The binder covers a patch of strands and loops on a bacterial FHA domain-containing protein, where hydrophobic side chains lie among charged ones and exposed backbone. It is a 66-residue helical minibinder.

Target sequence: MMDEGPLNEAQSVNAAKSSSRRIGRFVIEIMNGPEDGRIIECREFPITIGRASDNIVHLPYDHLISRHHATIEREGDSLTLTDLKSTNGTFFREHKVQGQVAIDLNKLLRVGATLLTVRLRSVKG

Starting binder: MTEEEFFELLKKYVSEREARQFKRIYEKKDPEDWKEAFTFFLNFYVPDEAQAEELRKMFDEFLENQ

Modelled complex:
């Protein structure tokens, strides 16, 4: 169903209008460790998190993270954090995730030794 | 103890970089996140159990005096 119309096509940028329908963009912000402050733009779901290089959130310096540790999926307006049977666990609000849990934007998540947050990057308008 | 006093004290136990990392979480997140992050912070950066316990007590006092 692609008939909702282009309600947000008015983007006031002076560069070429290259955005193709991105209303808000999810980012991962790293909150500790050697990559503290790193911003990872996430253009698709699921957002994959782990030590292996094929993850969207690639954390090669985290020695406690599994190669394929966790995912974040979007279901409508909700985000779901899923632990992929990681060795050291995935945590949200001080609780170890058992399977999966709904999460909130701008709250800390822990995977391995890494603290991170999911948030929207504001659209300059 | 004041926020300034707490963070100056923290630098006696961890590096300035590590203290700055926790300060960013304190400034950008809420108390639930601070507690989780600080617990992990102590486990990772303060291996001396006596020092970690001392810092835990100071953190609790800091939070009560908000």
């Amino acid at each position: 169903m692609m008939d909702e119309g282009p309600l947000n096509e008015a983007q006031s940028v002076n560069a070429a209008k290259s955005s193709s329908r991105r209303i808000g963009r999810f980012v991962i912000e790293i909150m500790n460790g050697p990559e503290d402050g790193r911003i990872i733009e996430c253009r698709e779901f699921p957002i994959t998190i782990g030590r292996a290089s094929d993850n969207i959130v690639h954390l090669p310096y985290d020695h406690l993270i599994s190669r394929h540790h966790a995912t974040i999926e979007r279901e409508g307006d909700s985000l779901t954090l899923t632990d992929l049977k990681s060795t050291n666990g995935t945590f949200f609000r001080e609780h170890k995730v058992q399977g999966q849990v709904a999460i909130d934007l701008n709250k800390l998540l822990r995977v391995g030794a890494t603290l991170l947050t999911v948030r929207l990057r504001s659209v300059k308008g | 103890m004041t926020e300034e006093e707490f963070f100056e004290l923290l630098k006696k136990y961890v590096s300035e970089r590590e203290a700055r990392q926790f300060k960013r979480i304190y400034e950008k997140k809420d108390p639930e996140d601070w507690k989780e992050a600080f617990t992990f912070f102590l486990n990772f950066y303060v291996p001396d159990e006596a020092q970690a316990e001392e810092l835990r007590k100071m953190f609790d006092e800091f939070l009560e005096n908000q």

At the start, the binder's second helix lies against target residues Glu29 to Asp36, the following loop reaches Asn106 to Leu108, and the third helix runs past Arg93, Glu94 and Arg110. Every structure and binding effect here is computed, not measured. Mutations are in the binder, and each mutant is compared with the reference, the best design so far.

## Leucine at 40

What does p.Phe40Leu do? Predicted binding is stronger, and the mutant becomes the reference. Phenylalanine in the third helix rested on target Arg110 and Ala113; leucine keeps Arg110 and reaches Phe91, Leu108, Leu109 and Leu115. The smaller, flexible side chain seems to settle better among these hydrophobic residues, although binder Asp30 and Glu32 lose salt bridges.

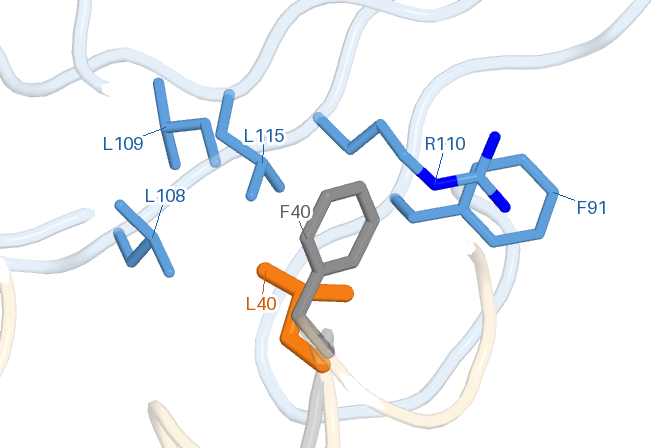
p.Phe40Leu, with the old side chain gray, the new one orange, and target Phe91, Leu108, Leu109, Arg110 and Leu115 blue. Throughout, dashed lines are the polar contacts of just the one model drawn; only those that persist from model to model count as bonds in the text.

## Asparagine at 29

How does p.Lys29Asn fare? Predicted binding is much weaker. This loop lysine lies across target Leu108 and hydrogen-bonds to Thr117 and the Asn106 backbone. Asparagine only grazes that region, probably because it is too short.

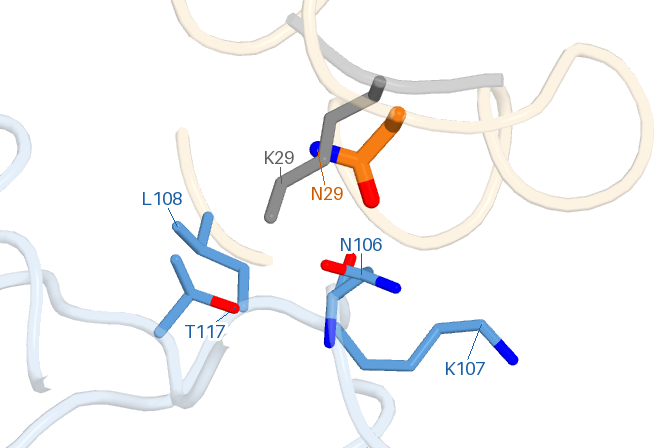
p.Lys29Asn beside target Asn106, Lys107, Leu108 and Thr117.

## Tyrosine at 28

What follows from p.Lys28Tyr? Modelled binding weakens sharply. Lys28, in the second helix, touches target Met31 and forms a salt bridge with Glu29. Tyrosine cannot supply that charge, a plausible cause, but the mutant cannot be placed reliably on the target.

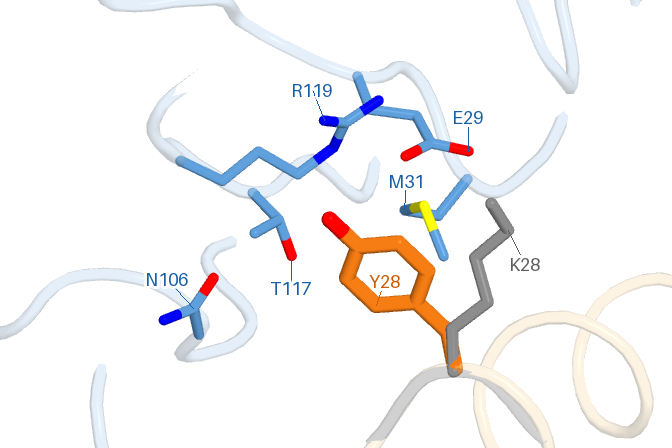
p.Lys28Tyr overlaid on the earlier pose, near target Glu29 and Met31.

## Proline at 17

Can the second helix take p.Arg17Pro? Predicted binding is far weaker. Arginine hydrogen-bonds to the backbone of target Gly33. Proline has no donor and can distort a helix; either might matter, as no dependable pose emerges.

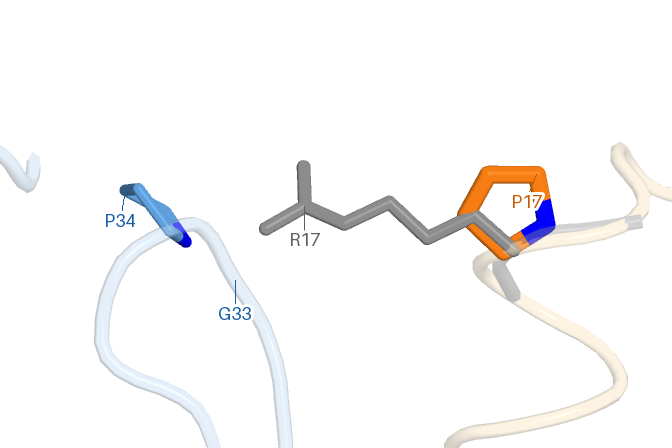
p.Arg17Pro overlaid on the earlier pose, with target Gly33 and Pro34.

## Glutamate at 21

What about p.Gln21Glu, one turn along? Computed binding is much weaker, and the placement is uncertain. Glutamine sits against target Asn32 and hydrogen-bonds to the Gly33 backbone. Glutamate has a similar shape, but lacks the amide donor and would bring negative charge near target Asp36.

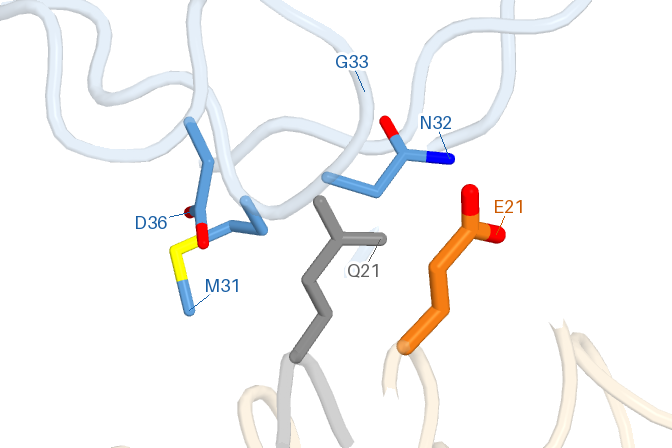
p.Gln21Glu with target Met31, Asn32, Gly33 and Asp36.

## Serine at 25

How does p.Ile25Ser compare? Predicted binding weakens greatly. Isoleucine in the second helix nestles against target Met31 and Leu108. With serine the binder sits differently, hydrogen-bonding to target Asp36 and the Met31 backbone. These bonds apparently cannot replace the hydrophobic fit.

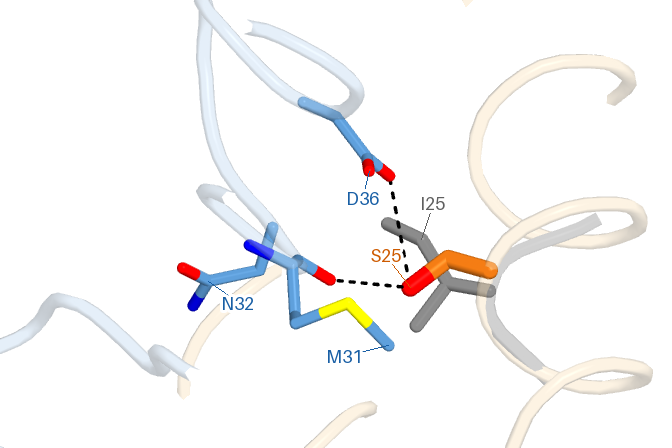
p.Ile25Ser, with the old binder overlaid on the new pose, near target Met31, Asn32 and Asp36.

## Valine at 28

What happens with p.Lys28Val? Binding is predicted to be far weaker, with no trustworthy pose. Valine, like tyrosine, cannot form lysine's salt bridge to target Glu29. A similar result from such different sizes points toward the lost charge.

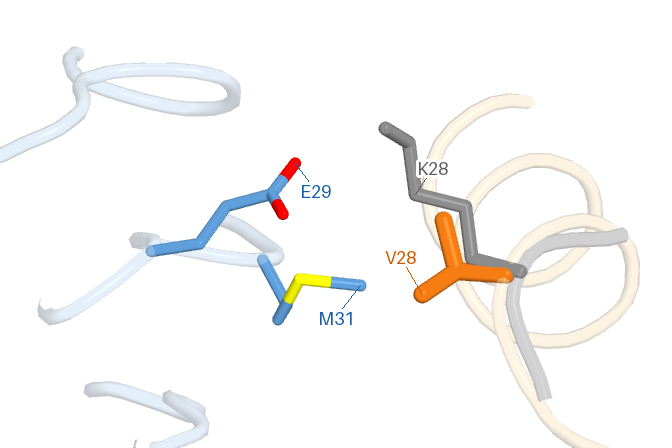
p.Lys28Val beside target Glu29 and Met31.

## Isoleucine at 44

What is the effect of p.Phe44Ile? Predicted binding is much stronger, and this mutant is the new reference. Phenylalanine in the third helix touched target Leu64, Arg110 and Ala113; isoleucine trades Leu64 for Leu115. A compact, branched side chain may fit this surface more closely, even though binder Lys29 loses its bond to target Thr117.

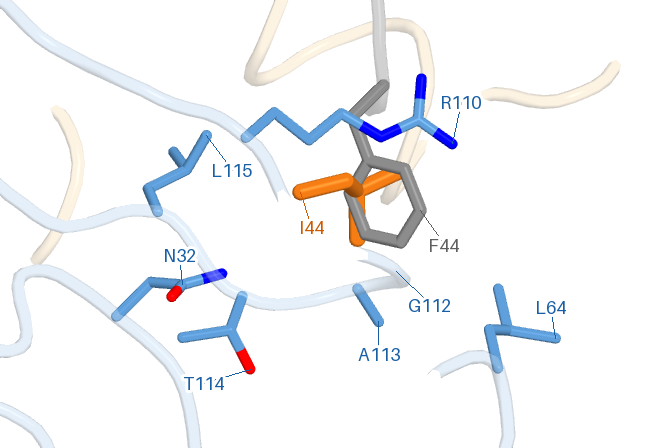
p.Phe44Ile among target Leu64, Arg110, Ala113 and Leu115.

## Alanine at 64

Does p.Glu64Ala make a difference? Predicted binding is essentially unchanged, so the reference stays. Neither side chain at this position in the fourth helix keeps any lasting contact with the target.

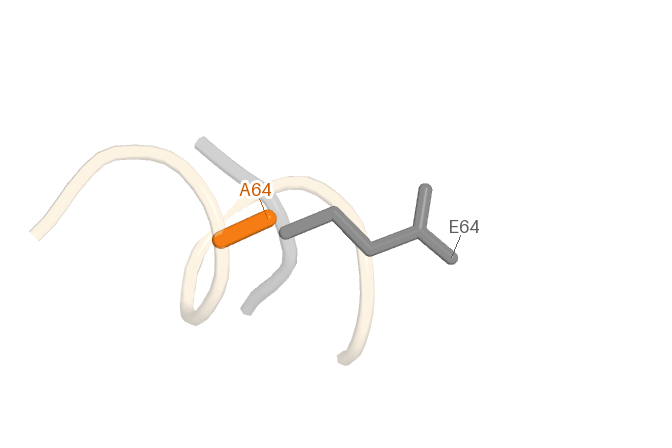
p.Glu64Ala, with no target residue close enough to draw.

## Arginine at 36

How is p.Glu36Arg received? Modelled binding is far weaker. The third helix's glutamate lies against target Arg93. Arginine would put like charges together there, a likely penalty, though the mutant's position is too uncertain to confirm it.

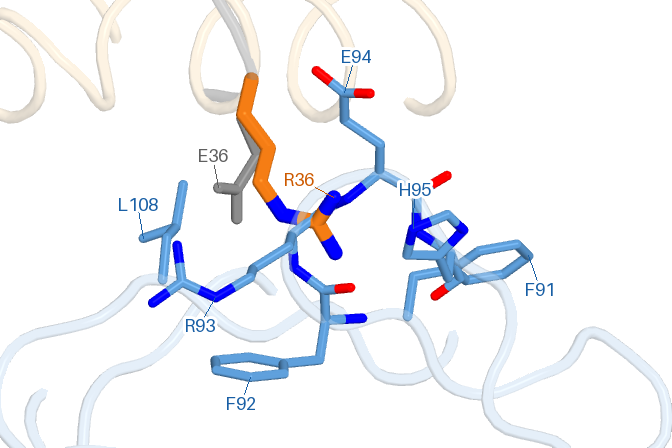
p.Glu36Arg overlaid on the earlier pose, near target Phe91, Arg93 and Glu94.

## Asparagine at 33

What does p.Asp33Asn bring? Much weaker predicted binding, and no reliable pose. Aspartate in the third helix forms a salt bridge with target Lys107. Asparagine is nearly the same size but neutral, which suggests that the charge matters.

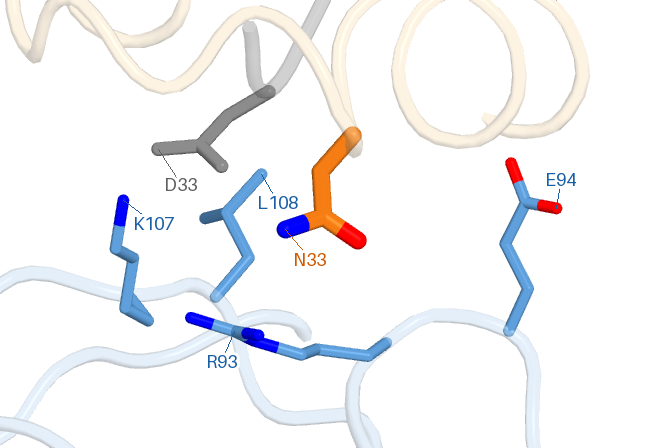
p.Asp33Asn with target Arg93, Glu94, Lys107 and Leu108.

## Valine at 32

And the neighbouring p.Glu32Val? Predicted binding is weaker. Glutamate only brushes target Lys107, and valine makes no lasting contact; binder Lys29 also loses its bond to the target's Asn106 backbone. Even a loosely placed acid may help near Lys107.

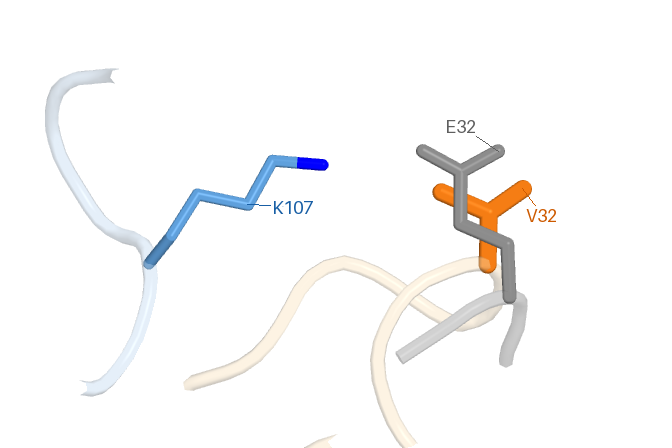
p.Glu32Val near target Lys107.

## Phenylalanine at 25

Where does p.Ile25Phe lead? Computed binding weakens sharply, and the pose is left unresolved. The ring may be too bulky for isoleucine's place against target Met31 and Leu108. Taken with serine, this suggests that both size and hydrophobicity count.

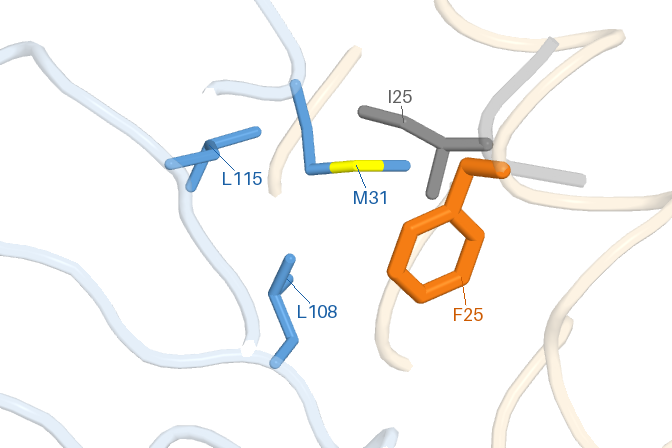
p.Ile25Phe with target Met31, Leu108 and Leu115.

## Proline at 28

What comes of p.Lys28Pro? Predicted binding is much weaker. The salt bridge to target Glu29 disappears with nothing in its place, and binder Lys29 lets go of the target's Asn106 backbone. Proline may strain the helix, but missing charge is what all the replacements here share.

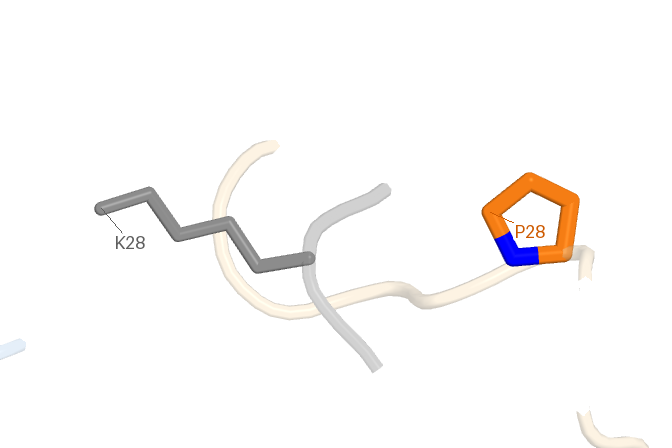
p.Lys28Pro, with the old binder overlaid on the new pose and no target residue close enough to draw.

## Tyrosine at 29

How does the loop respond to p.Lys29Tyr? Binding is predicted to weaken greatly. Tyrosine keeps target Leu108 and adds Met31, but loses the Asn106 backbone bond, while binder Arg17, Leu40 and Ile44 each give up a contact. As with asparagine, lysine's combination of flexible reach and a charged donor seems to be missed.

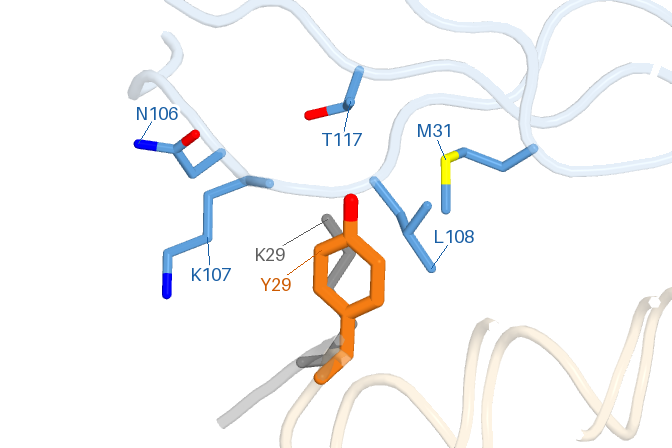
p.Lys29Tyr with target Met31, Asn106, Leu108 and Thr117.

## Aspartate at 36

What does p.Glu36Asp change? Predicted binding is stronger, making this mutant the reference. Aspartate still lies against target Arg93 and now touches Glu94, while binder Lys29 regains its bond to target Thr117. Unlike arginine, it keeps the negative charge, and its shorter length may let the binder seat better. The contacts explain this only partly, since Glu94 is also negative.

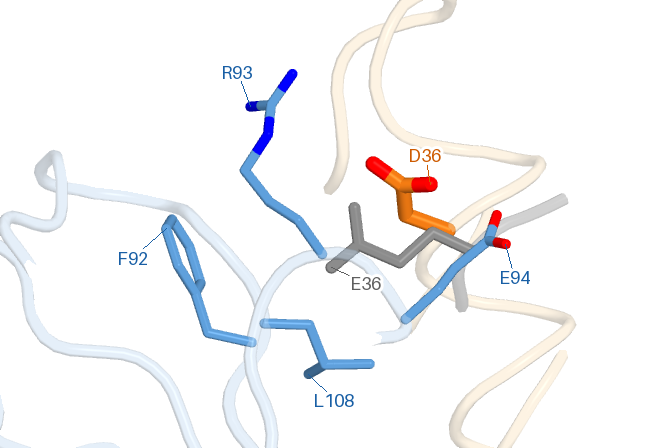
p.Glu36Asp with target Phe92, Arg93, Glu94 and Leu108.

## Histidine at 39

Does p.Thr39His shift anything? Modelled binding stays about the same, and threonine is retained. Both side chains rest on target Glu94 from the third helix, and histidine adds a hydrogen bond to it. That bond may merely replace one to water.

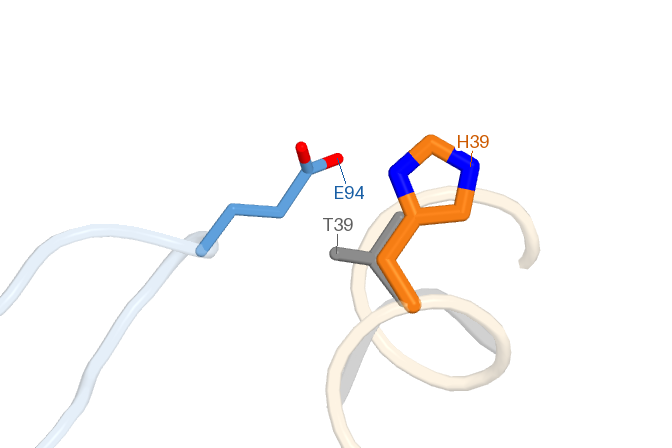
p.Thr39His beside target Glu94.

## Histidine at 41

What results from p.Phe41His? Predicted binding is far weaker, with no dependable pose. This third-helix phenylalanine scarcely reaches target Leu115, so its contacts do not explain the drop. It may support the binder's own core, where polar histidine would fit poorly.

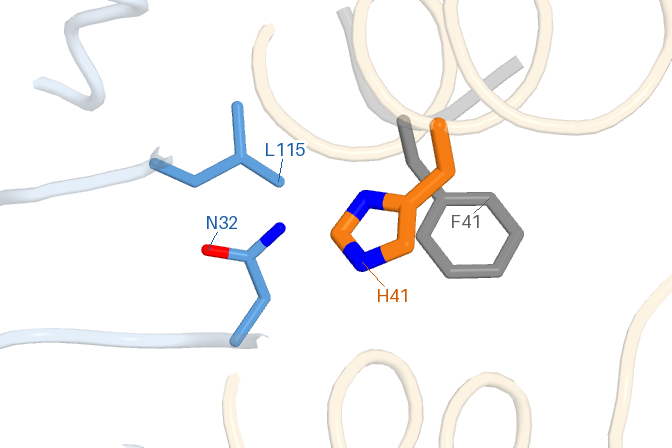
p.Phe41His overlaid on the earlier pose, near target Asn32 and Leu115.

## Glutamine at 39

How does p.Thr39Gln perform? Predicted binding is about level with the reference, which is kept. Glutamine leans on target Glu94 as threonine does. Together with histidine, this suggests a position that accepts varied polar side chains.

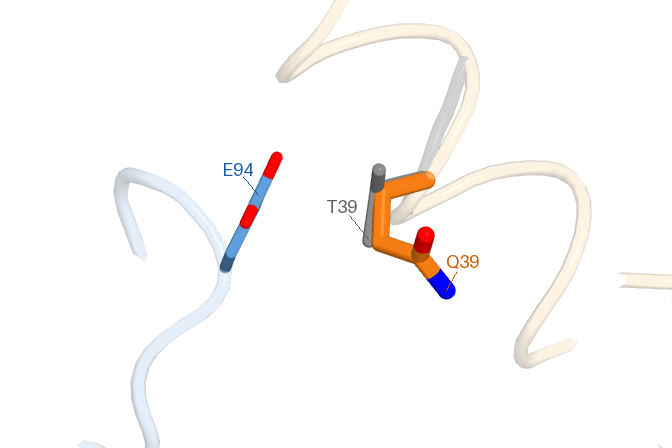
p.Thr39Gln beside target Glu94.

## What this target wants

The best design overall is p.Phe40Leu + p.Phe44Ile + p.Glu36Asp. Its modelled interface is confident, and its predicted binding is much stronger than the starting binder's.

Final binder: MTEEEFFELLKKYVSEREARQFKRIYEKKDPEDWKDAFTLFLNIYVPDEAQAEELRKMFDEFLENQ

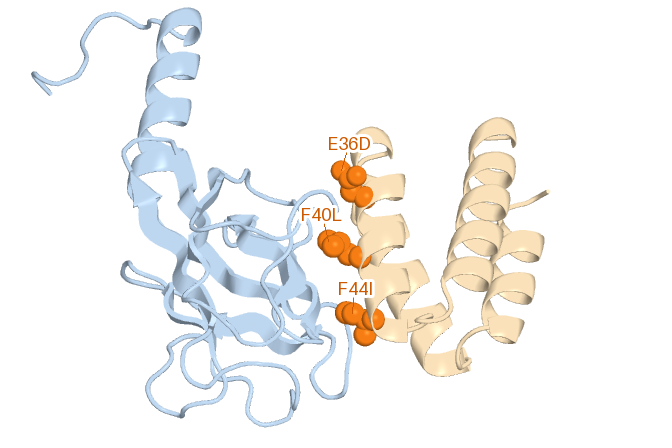
The final complex, target pale blue and binder pale orange, with side chains that differ from the start as orange spheres.

The predictions favor medium-sized aliphatic side chains on the hydrophobic patch: binder Ile25 against target Met31 and Leu108, Leu40 against Leu108, and Ile44 against Arg110, Ala113 and Leu115. Phenylalanine does less well at each.

Around that patch they favor matched charges: binder Lys28 for target Glu29, Glu32 and Asp33 for Lys107, and a short acid at 36 beside Arg93. Binder Arg24 also pairs with target Glu29 and Asp36, though it is not tested. Exposed target backbone is served by hydrogen-bond donors, binder Arg17 and Gln21 at Gly33 and Lys29 at Asn106.

Binder positions 39 and 64 appear tolerant. The predictions argue against removing the paired charges or backbone donors, reversing the charge at 36, putting proline in the second helix, or placing a polar residue at 25 or 41.